# Side-chain replacements in a minibinder against DMP19

The target was the DNA mimic protein DMP19 C-terminal domain-containing protein from Paenibacillus.

Target sequence: MENIGELVRGLLPKDDLSTLSSEAIVEHIAMNMHKNELVKLRDRETFVQLPVVLQDILLLLDFDIELQMNGIVGFLENSTGFYLEETIQALNRIRATKDFEIMTGIKRLLDSKGVTPMHLKENVNQLSLYQVTNVAVTHGDDLSEVLVEIDAYAENLYLYRDSDNIFDLLFIYLQENKIHLYSYAK

Starting minibinder: MKYALLFMIEQVKHGKSFKLQNKNPKEGLSLEISGKKEDDNATLRDYASDGKPKIISKKKLIEWLEKKL

Predicted complex (target, then binder):
Amino acid sequence: MENIGELVRGLLPKDDLSTLSSEAIVEHIAMNMHKNELVKLRDRETFVQLPVVLQDILLLLDFDIELQMNGIVGFLENSTGFYLEETIQALNRIRATKDFEIMTGIKRLLDSKGVTPMHLKENVNQLSLYQVTNVAVTHGDDLSEVLVEIDAYAENLYLYRDSDNIFDLLFIYLQENKIHLYSYAK
Amino acid sequence: MKYALLFMIEQVKHGKSFKLQNKNPKEGLSLEISGKKEDDNATLRDYASDGKPKIISKKKLIEWLEKKL
């Protein structure tokens, strides 16, 4: 088992966390979370051992990045999709109500059709790297209807609303929960 | 969008290729970047402009992305 304390210290600012703004802490995490040695923090066995506030920061950063890069179907069919339920819970914990409701509706739709993120990921893994991909080529016609409905749900998914910006909410949430990170700081 | 931009800047440093789909109607940022780890240059397609491939140094591309922050 990797030394989780050392991995978390590599992810967090070296400064006294109590003196840093929530935004400074999240920015430092965002700049470091994709480094090769720190990617292990998202392996499920390691991830579940992290403080919940740190889990939520990683979940919401991954959600934001994947949504902007590849859309909702990309989020679901890539490794981020294995954390769909946890991502929904993170949105709830920070009180991002609109995005929480939309993502809950998406999960409910997947559940109603018996489709799991693992099923989607397996379809992606079977494709040739050189194929031009679309939903029907990747997942077949029977799943493509469900994924079109998911895209329709996701039309209202907007993380940066003026009154409901998920990062403004995350910063408030982190401010209230920073104490859970202090044991890792130097 | 800030954290997606920070991610893109980090990926350019490592020569990764990626595509940004603009789901935010207020920002108009949609692009493709490709490159090789060992090269100093990358190819940028800016779909908010003309979408044609342009060769750009990774240093200038990072600066361009940083201006979007």

All structures and binding effects described here were computed, and only experiments could confirm them.

## 1. L20K

Predicted binding was stronger with L20K, in the binder's first strand. Leucine had packed against target M69 alone. Lysine kept that contact, lay against target Q68 and hydrogen-bonded to its backbone. Its hydrocarbon stem and terminal amine probably suited a site offering both nonpolar surface and a carbonyl. Elsewhere, binder K23 gained salt bridges to target D151 and E155. This candidate became the running best.

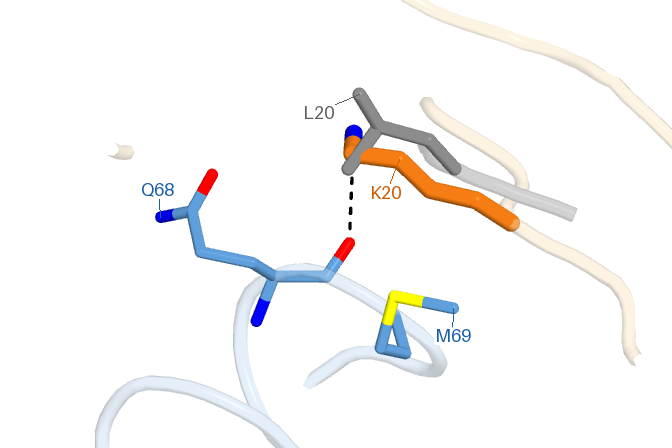
L20K beside target Q68 and M69, with the old side chain in gray, the new one in orange and target residues in blue. In every panel, a dashed line is a polar contact in that particular model; the description keeps to bonds found in a majority of the models.

## 2. F7L

F7L, in the binder's first helix, ranked lower than the running best. Phenylalanine had spanned target H34, I65 and M69, whereas leucine reached only H34. Although still hydrophobic, the smaller, branched side chain apparently could not cover the same surface as a flat ring.

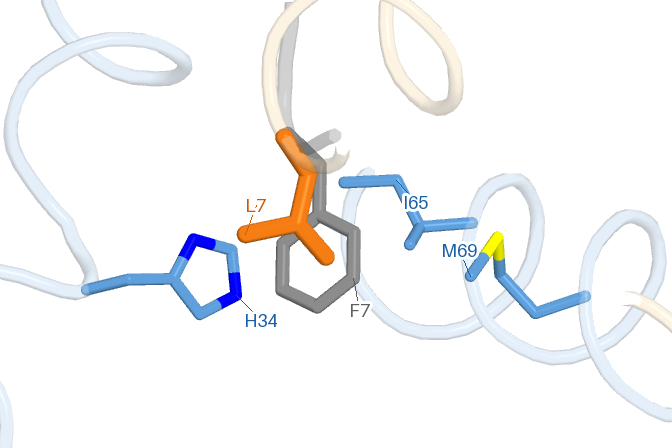
F7L with target H34, I65 and M69.

## 3. F7S

With F7S, predicted binding was much weaker. Serine hydrogen-bonded to target H34 and touched I65, but lost M69. Binder H14 also gained contact with target K35, and binder K16 a hydrogen bond to the backbone of target H34. These additions evidently did not make up for removing a large nonpolar side chain.

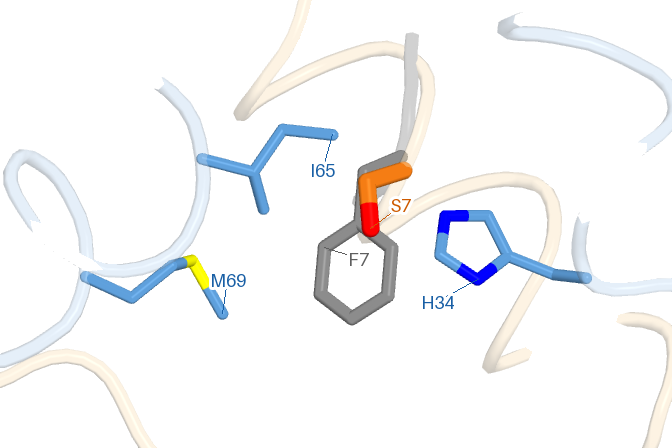
F7S with target H34, I65 and M69.

## 4. K19L

The strand replacement K19L ranked far lower. Lysine had only grazed target M69 and N70, and leucine only grazed M69, but the binder shifted on the target. Binder F18 lost its packing on target M69, binder Q21 its backbone hydrogen bond to that residue, and binder K23 its salt bridge to target D151. New contacts formed from binder S17 to target Y130 and from binder E27 to target Y158. The shift may account for the decline, though the slight contacts at position 19 did not explain why it occurred.

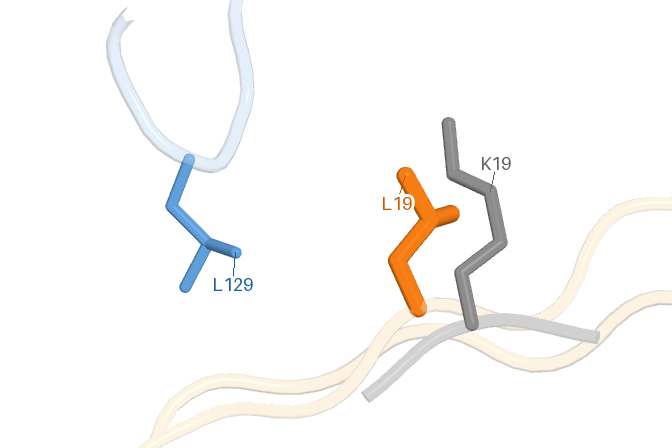
K19L with target L129.

## 5. Y3N

Replacement Y3N greatly weakened predicted binding. Near the start of the binder's first helix, tyrosine had packed against target V26, A30, L61, I65 and F167, a hydrophobic patch on the target's helices. Asparagine retained only I65 and added a hydrogen bond to target D64. Binder K2 lost its salt bridge to target E23, while binder E10 and H14 gained contacts with target H34 and N36, respectively. A short amide was probably a poor substitute for a ring that covered so much nonpolar surface.

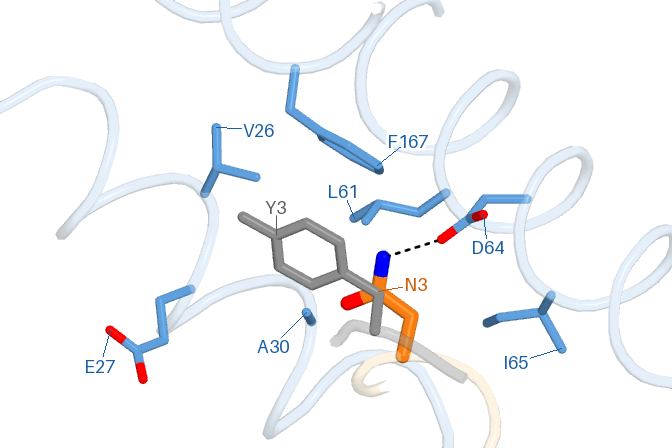
Y3N with target V26, E27, A30, L61, D64, I65 and F167.

## 6. H14Q

The H14Q candidate ranked higher than the running best. Histidine at this position in the first helix had made no lasting contact with the target. Glutamine hydrogen-bonded to the backbone of target H34, in a loop, plausibly because its flexible side chain could place an amide where the stiffer histidine found no partner. The running best now carried L20K+H14Q.

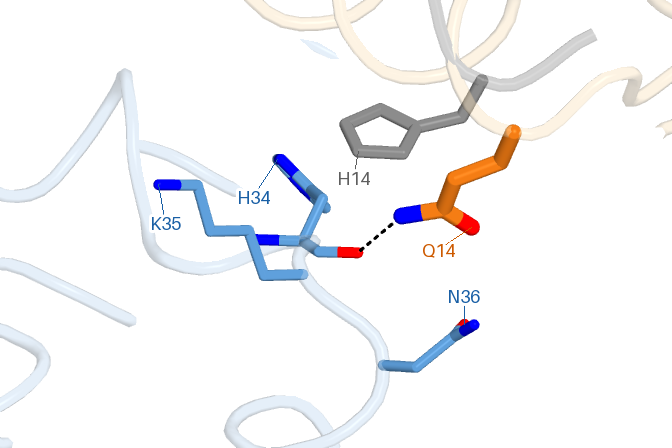
H14Q with target H34, K35 and N36.

## 7. L6Y

L6Y left predicted binding essentially unchanged and was not carried forward. Leucine, in the first helix, had rested on target M31. Tyrosine kept that contact, extended to target A30 and E27, and hydrogen-bonded to E27. Binder K2, however, lost its salt bridge to the same glutamate, so the gain and loss may have cancelled.

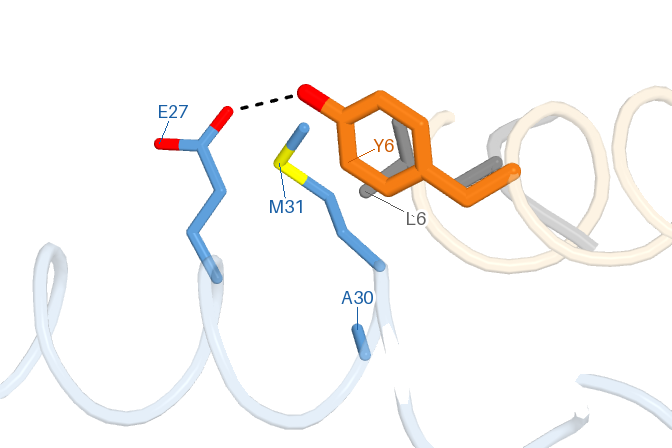
L6Y with target E27, A30 and M31.

## 8. K23P

K23P ranked level with the running best, which stayed as it was. The lysine, in a binder loop, had formed a salt bridge with target E155, whereas proline made no persistent contact. The ion pair therefore seemed dispensable, as often happens when water competes for charged groups.

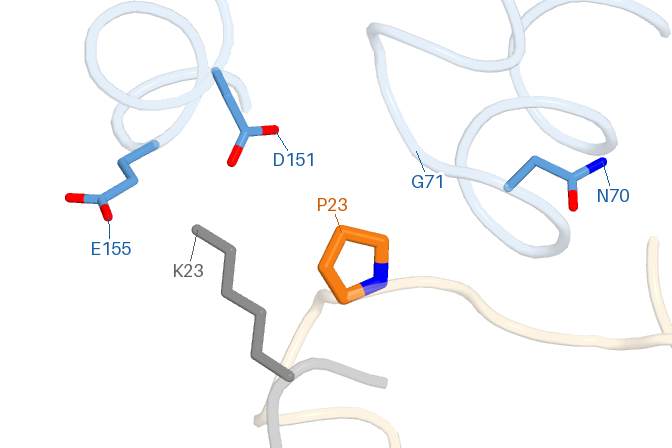
K23P with target N70, G71, D151 and E155.

## 9. F7Y

There was no appreciable change in predicted binding with F7Y. Tyrosine packed on target H34, I65 and M69 just as phenylalanine had, and its hydroxyl added no hydrogen bond to the target. The shared aromatic ring appeared to be what mattered, and phenylalanine was retained.

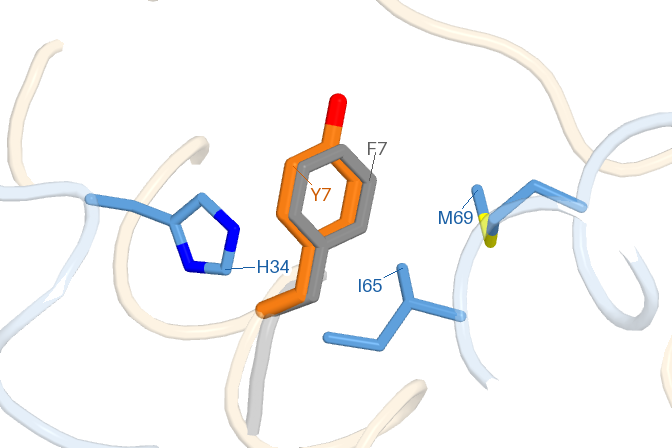
F7Y with target H34, I65 and M69.

## 10. Q21H

The loop replacement Q21H ranked about the same and was not adopted. Glutamine had bonded through its backbone to the backbone of target M69. Histidine preserved this link, added another hydrogen bond to that backbone, and both packed against and hydrogen-bonded to target N70. The additions brought no evident benefit, perhaps because they merely replaced bonds to water.

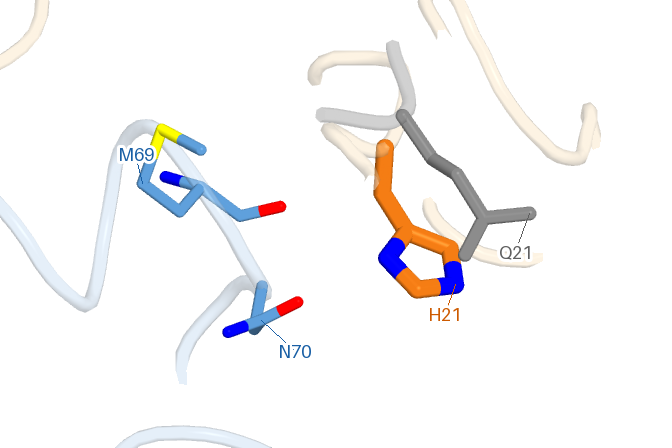
Q21H with target M69 and N70.

## 11. M8F

Predicted binding fell sharply with M8F, in the first helix. Both side chains packed on target M69, but the surrounding contacts suffered. Binder Y3 lost target I65, binder K20 lost target M69, and binder Q21 lost its backbone hydrogen bond to M69. A rigid ring may have crowded a space into which flexible methionine fitted, disturbing helix and strand together.

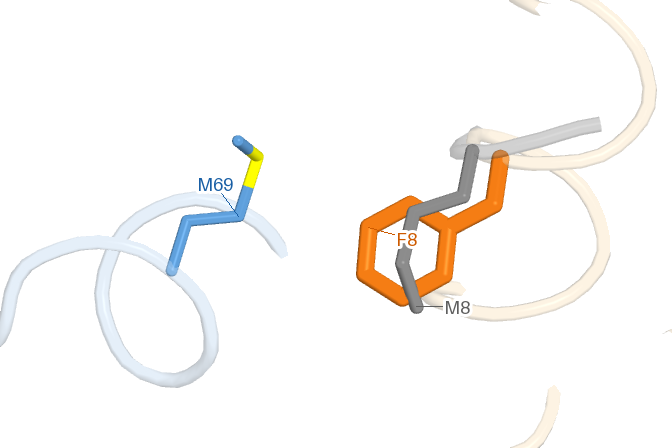
M8F with target M69.

## 12. Y3K

Y3K ranked far below the running best. No reliable binding pose was predicted, so the lysine's contacts could not be assigned. The replacement removed the ring that had covered target V26, A30, L61, I65 and F167, and burying a charge there would probably be costly. Together with Y3N, it suggested that this patch needed a large, mostly nonpolar side chain.

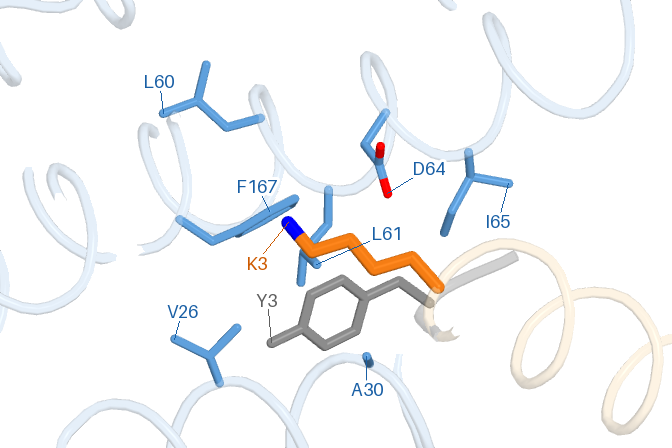
The Y3K variant laid onto the earlier design's pose, with target V26, A30, L60, L61, D64, I65 and F167.

## 13. S30L

Much weaker binding was predicted for S30L, in a binder loop. Neither serine nor leucine held a steady contact with the target. Elsewhere, binder K20 lost its packing on target Q68, binder Q14 and K16 gained hydrogen bonds to target N36, and the backbone of binder Q21 gained one to target N70. These changes did not readily explain so large a drop, and an effect on the binder's own fold remained only a possibility.

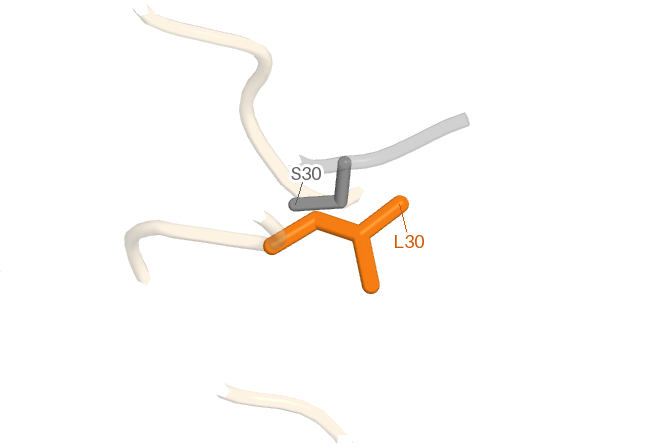
S30L, with the old binder laid onto the new pose and no target residue near enough to be drawn.

## 14. K20G

The K20G candidate ranked much lower. Glycine scarcely reached target M69, and both the packing on target Q68 and the hydrogen bond to its backbone were gone. Glycine also tends to destabilize strands. The series at this position, with lysine above leucine and glycine far below lysine, suggested that packing provided a base to which the polar tip added.

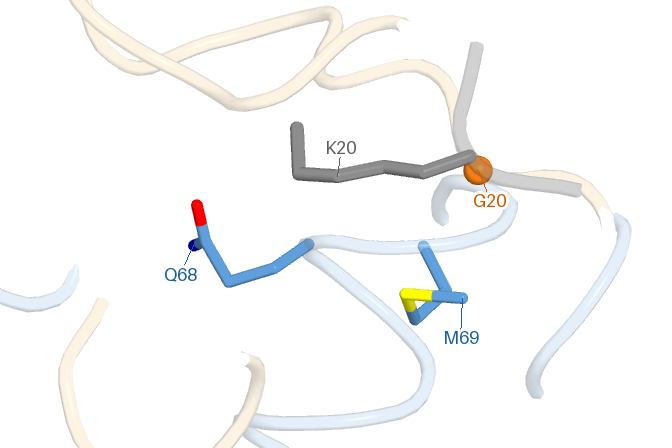
K20G with target Q68 and M69.

## 15. F7W

With F7W, predicted binding held roughly steady, and the running best was kept. Tryptophan covered target H34, I65 and M69 as phenylalanine had, although binder Q21 lost its backbone hydrogen bond to target M69. The site seemed to accept a larger ring system without rewarding it.

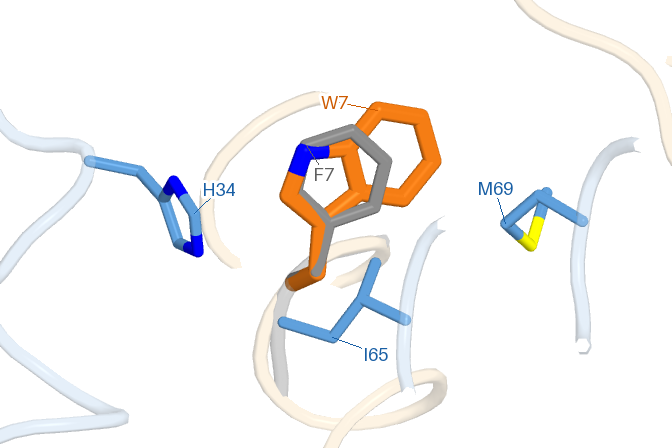
F7W with target H34, I65 and M69.

## 16. F7L

F7L, tried again now that the running best included H14Q, ranked far lower. This time leucine touched target I65 as well as H34, but it again missed M69. All three aromatic residues had reached that methionine, while leucine and serine had not, which pointed to a need for a ring broad enough to span the site.

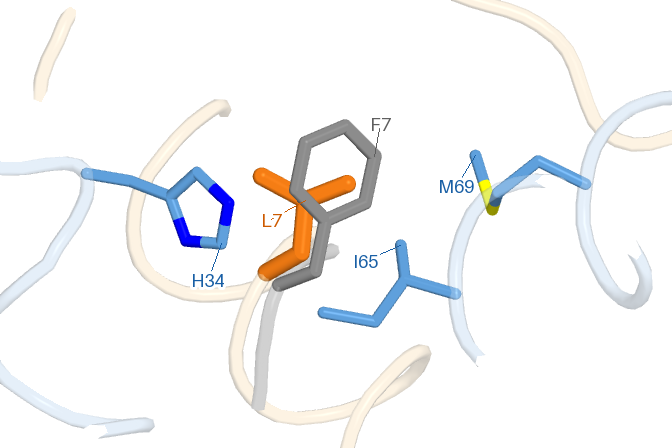
F7L in the design carrying H14Q, with target H34, I65 and M69.

## What the predictions favored

The best design overall carried L20K+H14Q. It ranked far higher than the starting minibinder, and its interface was predicted with confidence.

Final sequence: MKYALLFMIEQVKQGKSFKKQNKNPKEGLSLEISGKKEDDNATLRDYASDGKPKIISKKKLIEWLEKKL

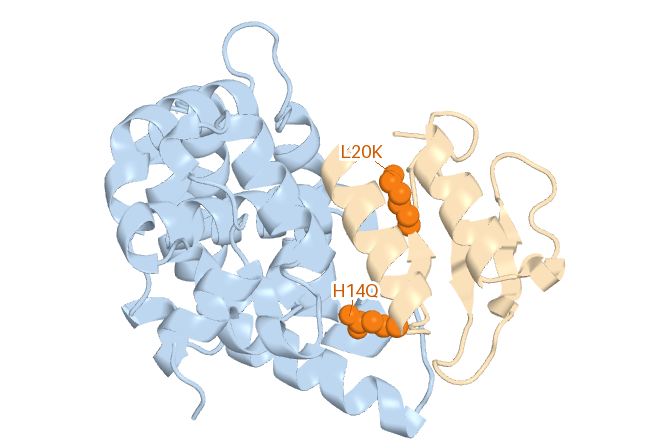
The final complex, with the target in pale blue, the binder in pale orange and the side chains that differ from the start as orange spheres.

The predictions favored two aromatic anchors on the binder's first helix. At position 3, tyrosine covered target V26, A30, L61, I65 and F167. At position 7, phenylalanine, tyrosine or tryptophan bridged target H34, I65 and M69. Target M69 was a hub, also met by binder M8, F18, K20 and the backbone of Q21, and flexible methionine was preferred to phenylalanine at position 8.

Around this core, the favored replacements were long polar side chains that reached the target's backbone: lysine at binder position 20 for target Q68, and glutamine at position 14 for target H34. Extra hydrogen bonds from binder positions 6 and 21 brought no net gain, and the salt bridge from position 23 could be spared.

The changes to avoid in the binder, by these predictions, were a short polar or a charged residue at position 3, leucine or serine at 7, a rigid ring at 8 and glycine at 20. Leucine was also strongly disfavored at positions 19 and 30, even though they made little or no contact with the target.